Client: The target is an Lrp/AsnC family transcriptional regulator from Kordiimonas: MSSGDSIDNKILALLRENARMPLTEISKRINRSRTAVQARIHKLETTGVIKGYTILQTPYESDQITAIITVYLHERLSPEGVVDELKQLPEIRTCYQVSGDADLVIEIAQVAHDRIQEICKMLWDHENVRLTETVFIMNSLINN

The starting design is a 73-residue minibinder: SSNYEYEILLDEDGIVTVRVTDPNGEVTEFLLVLREVGDNPAHREKREEMWEVHVEGFFVAREILEQMRRERQ

In silico complex, binder last:
């Protein structure tokens, strides 16, 4: 469902392109006042349409890696036990429930492999986890 | 440039791989997936070894891939 109007969608597109785009530049590109743009951005933030901002960074330690873990459950319709444990871990960048044969896809961002192992052990020991498949990211070819 | 060679492997459905070889013995492979089956006693018994093999294989494969890239320049 579209929750914004045409102007809001244009602002969102510009911020996706460059979240640090100056208000003056956004104003020029959508032909609105800086005040109007600022108010719309503020509303998008307070209503949760914009959930937040983040950065893309290069790891500063060479032994930090990103893992993608695919999880297969015994009870596919009951992932909450596993998910609740994952929620407690700050290293989990995201956890998707997916279509297909797998049940969950987890990304653990740029940490030492020992820490990734600890998370994998929690998964392996969980009674609802049937199996996991872990790959490490060799290279990020598109960083968007 | 180094001579590649290598190996690693693993399997019994824990997979992993690597292999490599060249110069002029060719080969290659890589793959690198660690599969852990909860109901498999061998996996649970050897999970530390399986993890170590996966990590070692990953760093080896990544370094070799970087060497191959540099040699194409």
């Amino acid at each position: 469902m579209s929750s914004g109007d045409s102007i809001d969608n244009k602002i969102l597109a510009l911020l996706r392109e460059n979240a640090r785009m100056p208000l003056t530049e956004i104003s020029k590109r959508i032909n609105r006042s800086r005040t109007a743009v600022q108010a719309r951005i503020h509303k998008l933030e307070t209503t949760g349409v914009i959930k937040g901002y983040t950065i893309l960074q290069t790891p500063y330690e060479s032994d930090q890696i990103t893992a993608i873990i695919t999880v297969y459950l015994h009870e596919r319709l009951s992932p909450e036990g596993v998910v609740d444990e994952l929620k407690q871990l700050p290293e989990i960048r995201t956890c998707y429930q997916v279509s297909g044969d797998a049940d969950l896809v987890i990304e653990i961002a740029q940490v030492a492999h020992d820490r990734i192992q600890e998370i994998c052990k929690m998964l392996w020991d969980h009674e609802n986890v049937r199996l996991t498949e872990t790959v490490f990211i060799m290279n990020s070819l598109i960083n968007n | 440039s180094s001579n590649y060679e290598y190996e690693i492997l693993l399997d019994e459905d824990g997979i992993v791989t690597v292999r490599v070889t060249d110069p002029n013995g060719e080969v290659t492979e890589f793959l690198l997936v660690l599969r852990e089956v909860g109901d498999n006693p061998a996996h649970r018994e050897k999970r530390e070894e399986m993890w170590e093999v996966h990590v070692e294989g990953f760093f080896v494969a990544r370094e070799i891939l970087e060497q191959m890239r540099r040699e194409r320049q």

Where do they meet?

Consultant: A binder strand lies along target residues Arg130 to Thr134. A binder helix covers the target helix from His113 to Asp125 and reaches Phe136, Met138 and the target's Ile65. Every mutation is in the binder, and any residue numbered above 73 is the target's. None of these binders has been made or tested; structures and outcomes alike are computed.

Client: Explain what Arg44His with Phe58Lys does to binding.

Consultant: It severely impairs predicted binding, leaving no reliable model of the complex. In the binder helix, Arg44 had a salt bridge with Asp125, while Phe58 lay against the target's Ile65, Phe136, Ile137 and Met138. Lysine probably suits that greasy patch poorly, though either mutation could contribute.

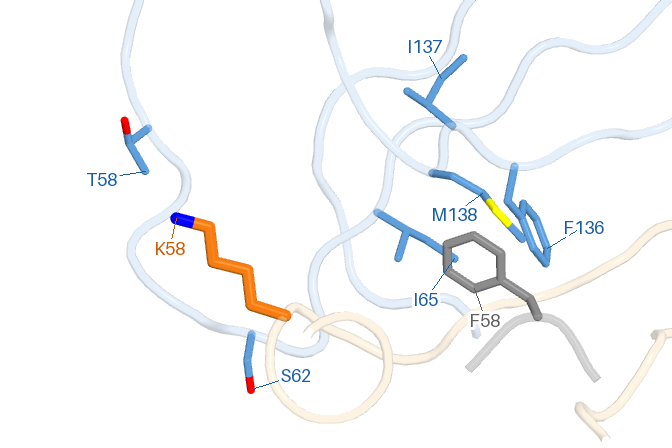
Phe58Lys overlaid on the earlier pose near target Ile65, Phe136, Ile137 and Met138, with the old side chain gray, the new one orange and target residues blue. The close-ups each come from a single predicted structure, whose polar contacts are dashed; the description keeps to bonds found in a majority of the models.

Client: True or false: Val37Asp with Arg47His binds less tightly than the parent sequence, our best design so far.

Consultant: False; predicted binding is roughly equal, so the parent stays. Strand position 37 touches Leu131 either way. In the helix, His47 gives up arginine's salt bridge with Asp125 but keeps Trp124, meets Lys121 and hydrogen-bonds to Gln117, which may compensate.

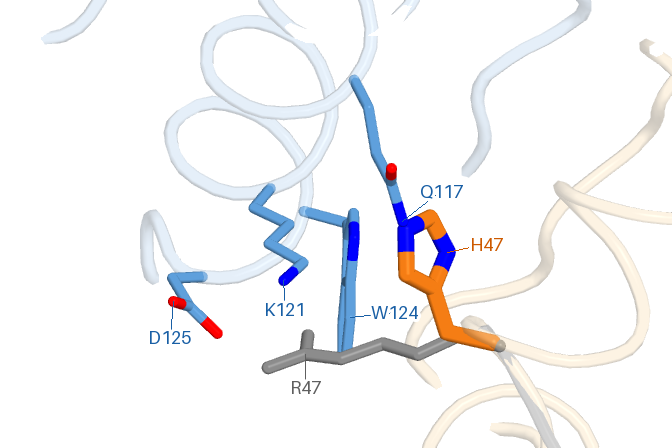
Arg47His with target Gln117, Lys121, Trp124 and Asp125.

Client: How would Val37Asp alone change engagement with the target?

Consultant: Modelled engagement is essentially unchanged, and the mutation is not kept. Aspartate still rests against Leu131, so this contact apparently needs no hydrophobic side chain. Binder Arg44 loses its bridge to Asp125 without evident cost.

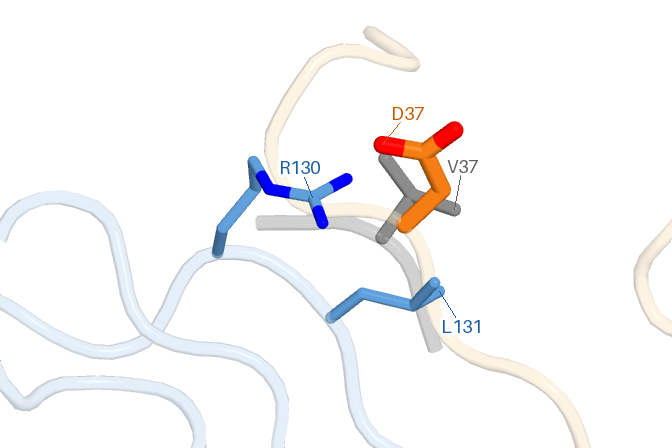
Val37Asp with target Arg130 and Leu131.

Client: How does Glu36Ile with Arg47Pro fare against the parent sequence?

Consultant: It fares far worse in the predictions, with no dependable placement. Strand residue Glu36 hydrogen-bonded to Trp124, and Arg47 touched both Trp124 and Asp125. Proline lacks a backbone NH and may disrupt the binder helix, but this pair cannot separate the two effects.

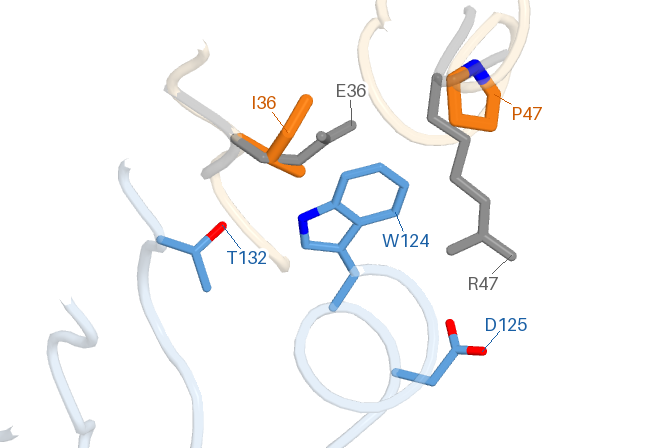
Glu36Ile and Arg47Pro with target Trp124, Asp125 and Thr132.

Client: Explain the effect of Trp51Phe with Ala61Tyr.

Consultant: It impairs predicted binding. From the binder helix, Trp51 spans Ile116, Gln117, Cys120, Trp124 and Phe136. Phenylalanine adds His113 but loses Cys120, and binder Glu48 lets go of Gln117 and Lys121. Further along, Tyr61 leans on Met138, which alanine only grazed. The smaller ring at 51 may fill its pocket less well, although tyrosine could share the blame.

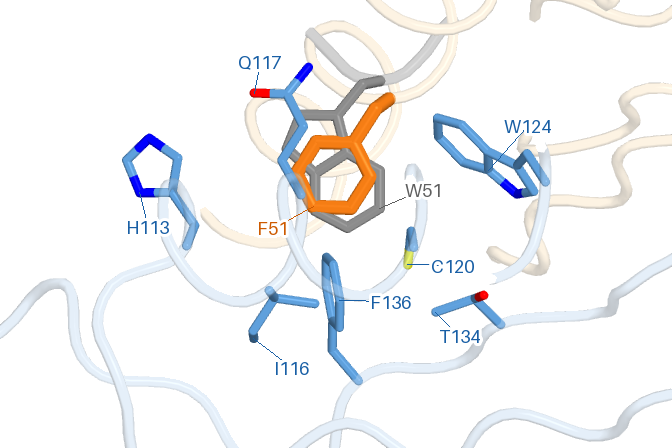
Trp51Phe with target His113, Ile116, Gln117, Cys120, Trp124 and Phe136.

Client: True or false: Glu52Asp binds less tightly than the parent sequence.

Consultant: False; computed binding is about equal, and the parent stays. Neither acid at this helix position makes lasting contact with the target. Binder Arg62 loses its hydrogen bond to the backbone of target Ser62, apparently harmlessly.

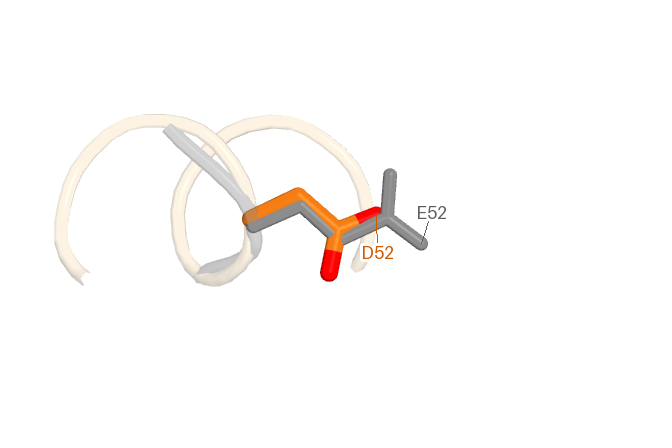
Glu52Asp, with no target residue near enough to draw.

Client: How would Trp51Ser with Val55Asn change engagement?

Consultant: It greatly weakens predicted engagement, and no trustworthy pose emerges. Trp51 filled the space between the target's helix and strand, with Val55 a helical turn away against His113 and Phe136. Small polar replacements presumably leave that largely hydrophobic surface uncovered.

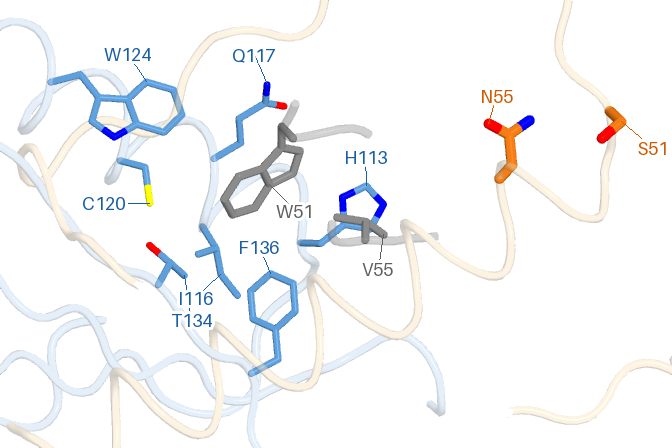
Trp51Ser and Val55Asn overlaid on the earlier pose near target His113, Ile116, Trp124 and Phe136.

Client: How does Gly38Leu fare?

Consultant: It fares better in the predictions and becomes the parent sequence. In the loop after the binder strand, glycine offered only a backbone hydrogen bond to Arg130. Leucine keeps it and adds contact with Trp124, Arg130 and Leu131, while binder Trp51 gains Thr134. Binder Arg44 and Arg47 both lose their bridges to Asp125, so the added nonpolar contact seems to outweigh them.

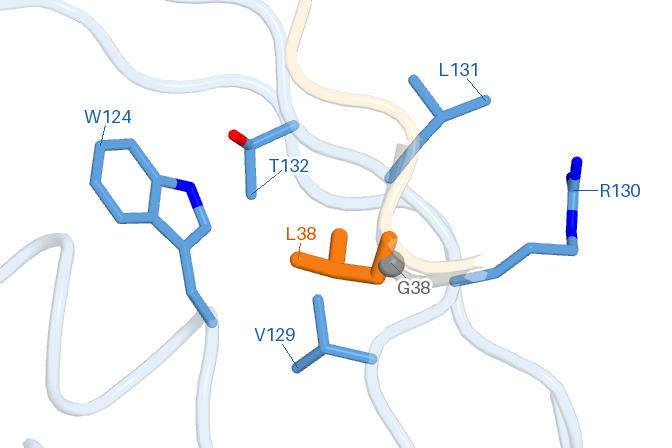
Gly38Leu with target Trp124, Val129, Arg130 and Leu131.

Client: Explain what Arg47Trp with Phe59Lys does.

Consultant: It sharply impairs predicted binding, and the binder finds no convincing position. Arg47 lay against Trp124, and helix residue Phe59 against the target's Asp63 and Ile65. Tryptophan may crowd the first site, or lysine may cover Ile65 poorly; neither is isolated.

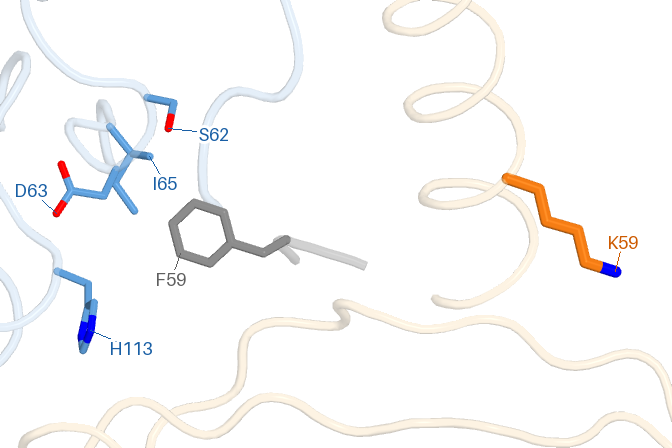
Phe59Lys overlaid on the earlier pose near target Ser62, Asp63, Ile65 and His113.

Client: True or false: Phe58Leu binds less tightly than the parent sequence.

Consultant: True, it is predicted to bind far less tightly. Leucine retains the target's Ile65 and Phe136 but no longer reaches Ile137 or Met138, and binder Arg62 loses its hydrogen bond to target Ser62. Being hydrophobic is apparently not enough here; the broad ring seems necessary to span the patch.

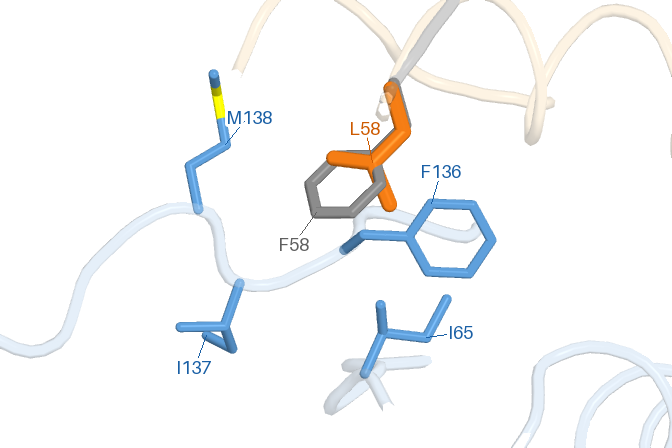
Phe58Leu with target Ile65, Phe136, Ile137 and Met138.

Client: How would Arg35Tyr with Arg47Phe change engagement?

Consultant: It weakens modelled engagement drastically, leaving the pose uncertain. Tyrosine cannot reproduce the salt bridge from strand residue Arg35 to Glu133, and phenylalanine replaces a flexible chain beside Trp124 with a rigid ring. Either could be responsible.

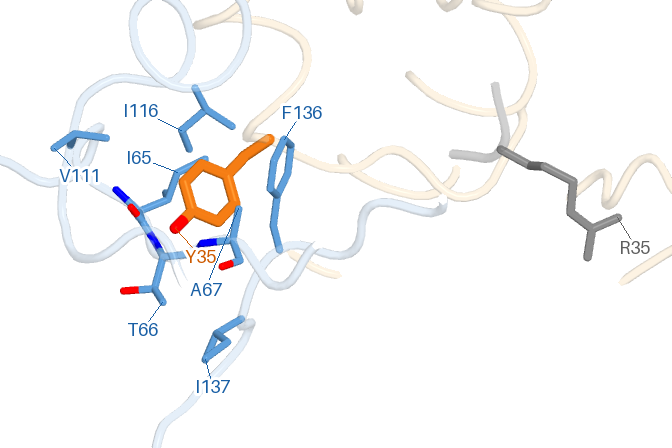
Arg35Tyr overlaid on the earlier pose, with target Ile65, Thr66, Ala67, Val111, Ile116, Phe136 and Ile137.

Client: How does Glu36Ile with Glu48Asp compare with the parent sequence?

Consultant: It is predicted to fare better, and both mutations are carried forward. Ile36 keeps the Trp124 contact and the backbone hydrogen bond to Thr132. In the helix, Asp48 keeps the hydrogen bond to Gln117 and the salt bridge with Lys121, while binder Arg47 regains Asp125. Isoleucine favors strands and may suit the indole of Trp124, but the credit cannot be divided. Its acceptance here points to proline as the problem in round four.

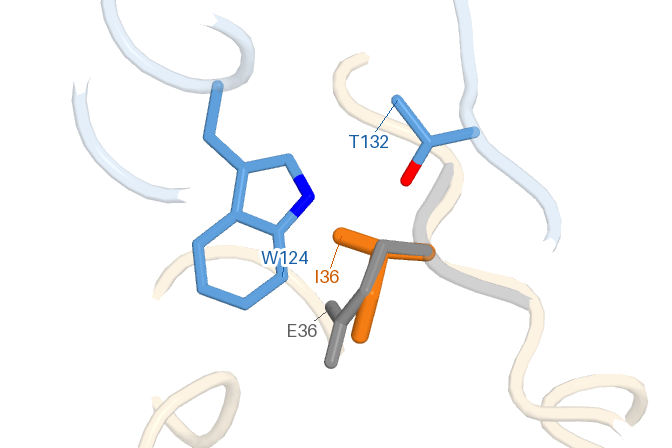
Glu36Ile with target Trp124 and Thr132.

Client: Explain what Leu38Glu does to binding.

Consultant: It impairs predicted binding. Glutamate keeps the backbone bond and the contact with Arg130 but loses Trp124 and Leu131. As with glycine, the backbone bond survives, which suggests that leucine's advantage lies in its nonpolar bulk.

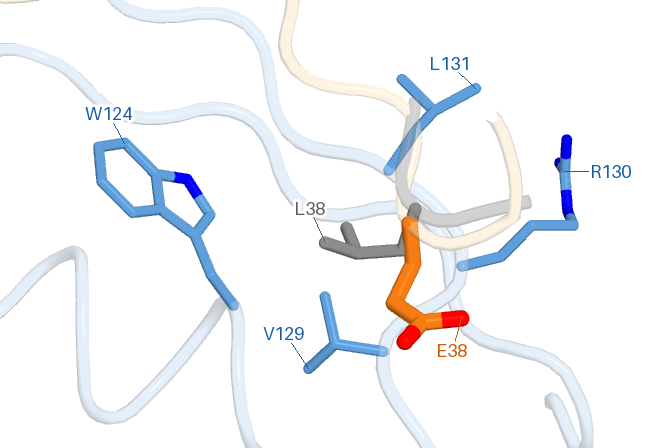
Leu38Glu with target Trp124, Val129, Arg130 and Leu131.

Client: True or false: Val37Pro with Arg62Thr binds less tightly than the parent sequence.

Consultant: True, by the prediction. Pro37 still meets Leu131, which binder Arg35 now touches too, but in the helix Thr62 only brushes Met138, where arginine rested firmly. The cost could come from that shorter reach or from proline straining the strand.

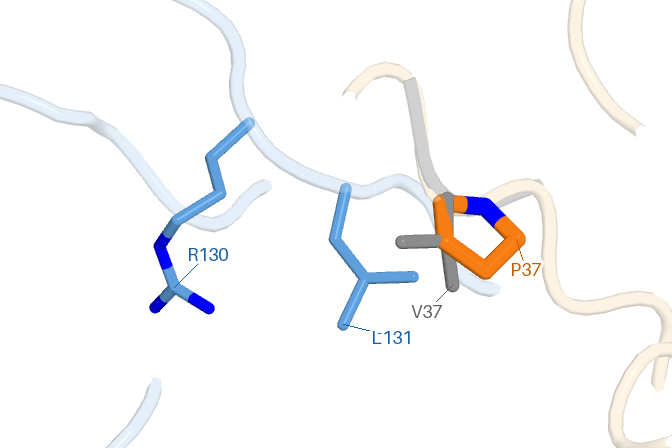
Val37Pro with target Arg130 and Leu131.

Client: How would Asp48Asn with Phe58Leu change engagement?

Consultant: It weakens predicted engagement greatly. Neutral Asn48 keeps the hydrogen bond to Gln117 but loses the salt bridge with Lys121, and Leu58 again misses Ile137 and Met138. Phe58Leu was very costly alone, so this says little about the charge at 48.

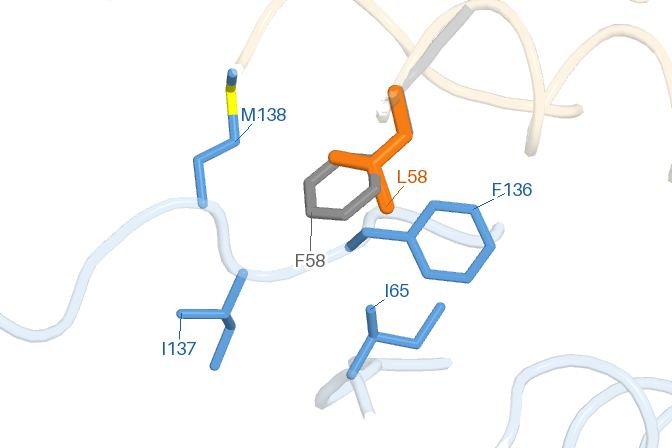
Phe58Leu with target Ile65, Phe136, Ile137 and Met138.

Client: Briefly, how does Ile36Val with Arg62Tyr fare?

Consultant: It fares worse in the predictions. Val36 preserves the Trp124 contact and the backbone bond to Thr132, and Tyr62 sits against Met138 as arginine did. With the same partners throughout, the contacts do not explain the decline.

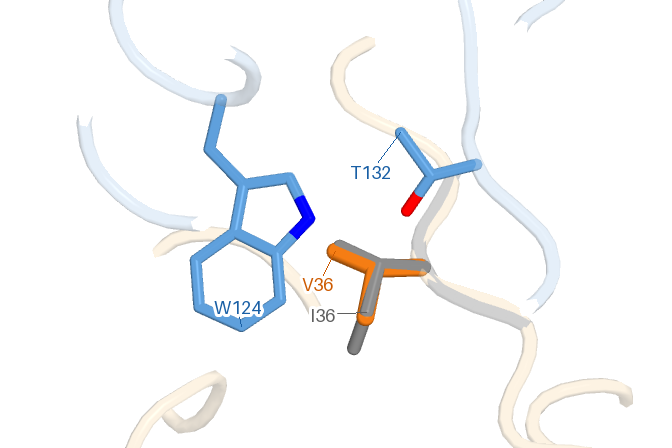
Ile36Val with target Trp124 and Thr132.

Client: Explain what Val37Asp, His54Phe and Gln67Glu do together.

Consultant: They enhance predicted binding, and all three are kept. In the helix, Phe54 holds histidine's contacts with Thr134 and Phe136 and adds Val135. Asp37 stays against Leu131, and position 67 has no persistent target contact before or after. Elsewhere, binder Arg35 gains Leu131 and binder Leu65 leaves Met138. Since Val37Asp was neutral earlier, the more hydrophobic ring at 54 is the likeliest contributor, though it is never tried alone.

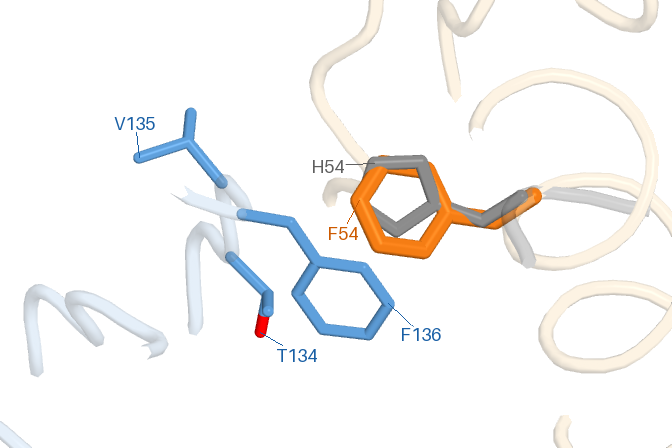
His54Phe with target Thr134, Val135 and Phe136.

Client: Which design is best overall?

Consultant: That last one, which carries Glu36Ile, Val37Asp, Gly38Leu, Glu48Asp, His54Phe and Gln67Glu. It is predicted to bind far better than the start, with a confidently modelled interface.

Its sequence is: SSNYEYEILLDEDGIVTVRVTDPNGEVTEFLLVLRIDLDNPAHREKRDEMWEVFVEGFFVAREILEEMRRERQ

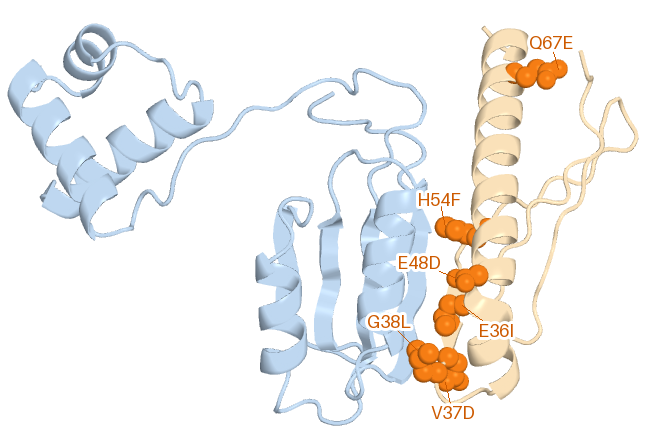
The final complex, with the target pale blue, the binder pale orange and side chains that differ from the start as orange spheres.

Client: What does this target want from a binder?

Consultant: The predictions favor a strand and loop whose backbone, at binder positions 34, 36 and 38, pairs with Thr134, Thr132 and Arg130, beside a helix with a broad hydrophobic face. The clearest side-chain preferences are phenylalanine at 58, spanning the target's Ile65 and Phe136 to Met138, and leucine at 38, against Trp124. With less direct support, they favor binder Trp51, Phe54, Val55 and Phe59 along the helix and Ile36 on the strand.

Around that core, the best model pairs binder Arg35 with Glu133, Arg47 with Asp125 and Asp48 with Lys121, although the Asp125 bridge seems dispensable. Binder Arg62 rests on Met138, while positions 37 and 52 accept aspartate.

The predictions argue against shrinking Phe58 or putting glutamate at 38. From combined mutations only, they also disfavor smaller or polar residues at 51, 55 and 59, proline in the contacting strand or helix, phenylalanine or tryptophan at 47, and replacing Arg35 or Arg62.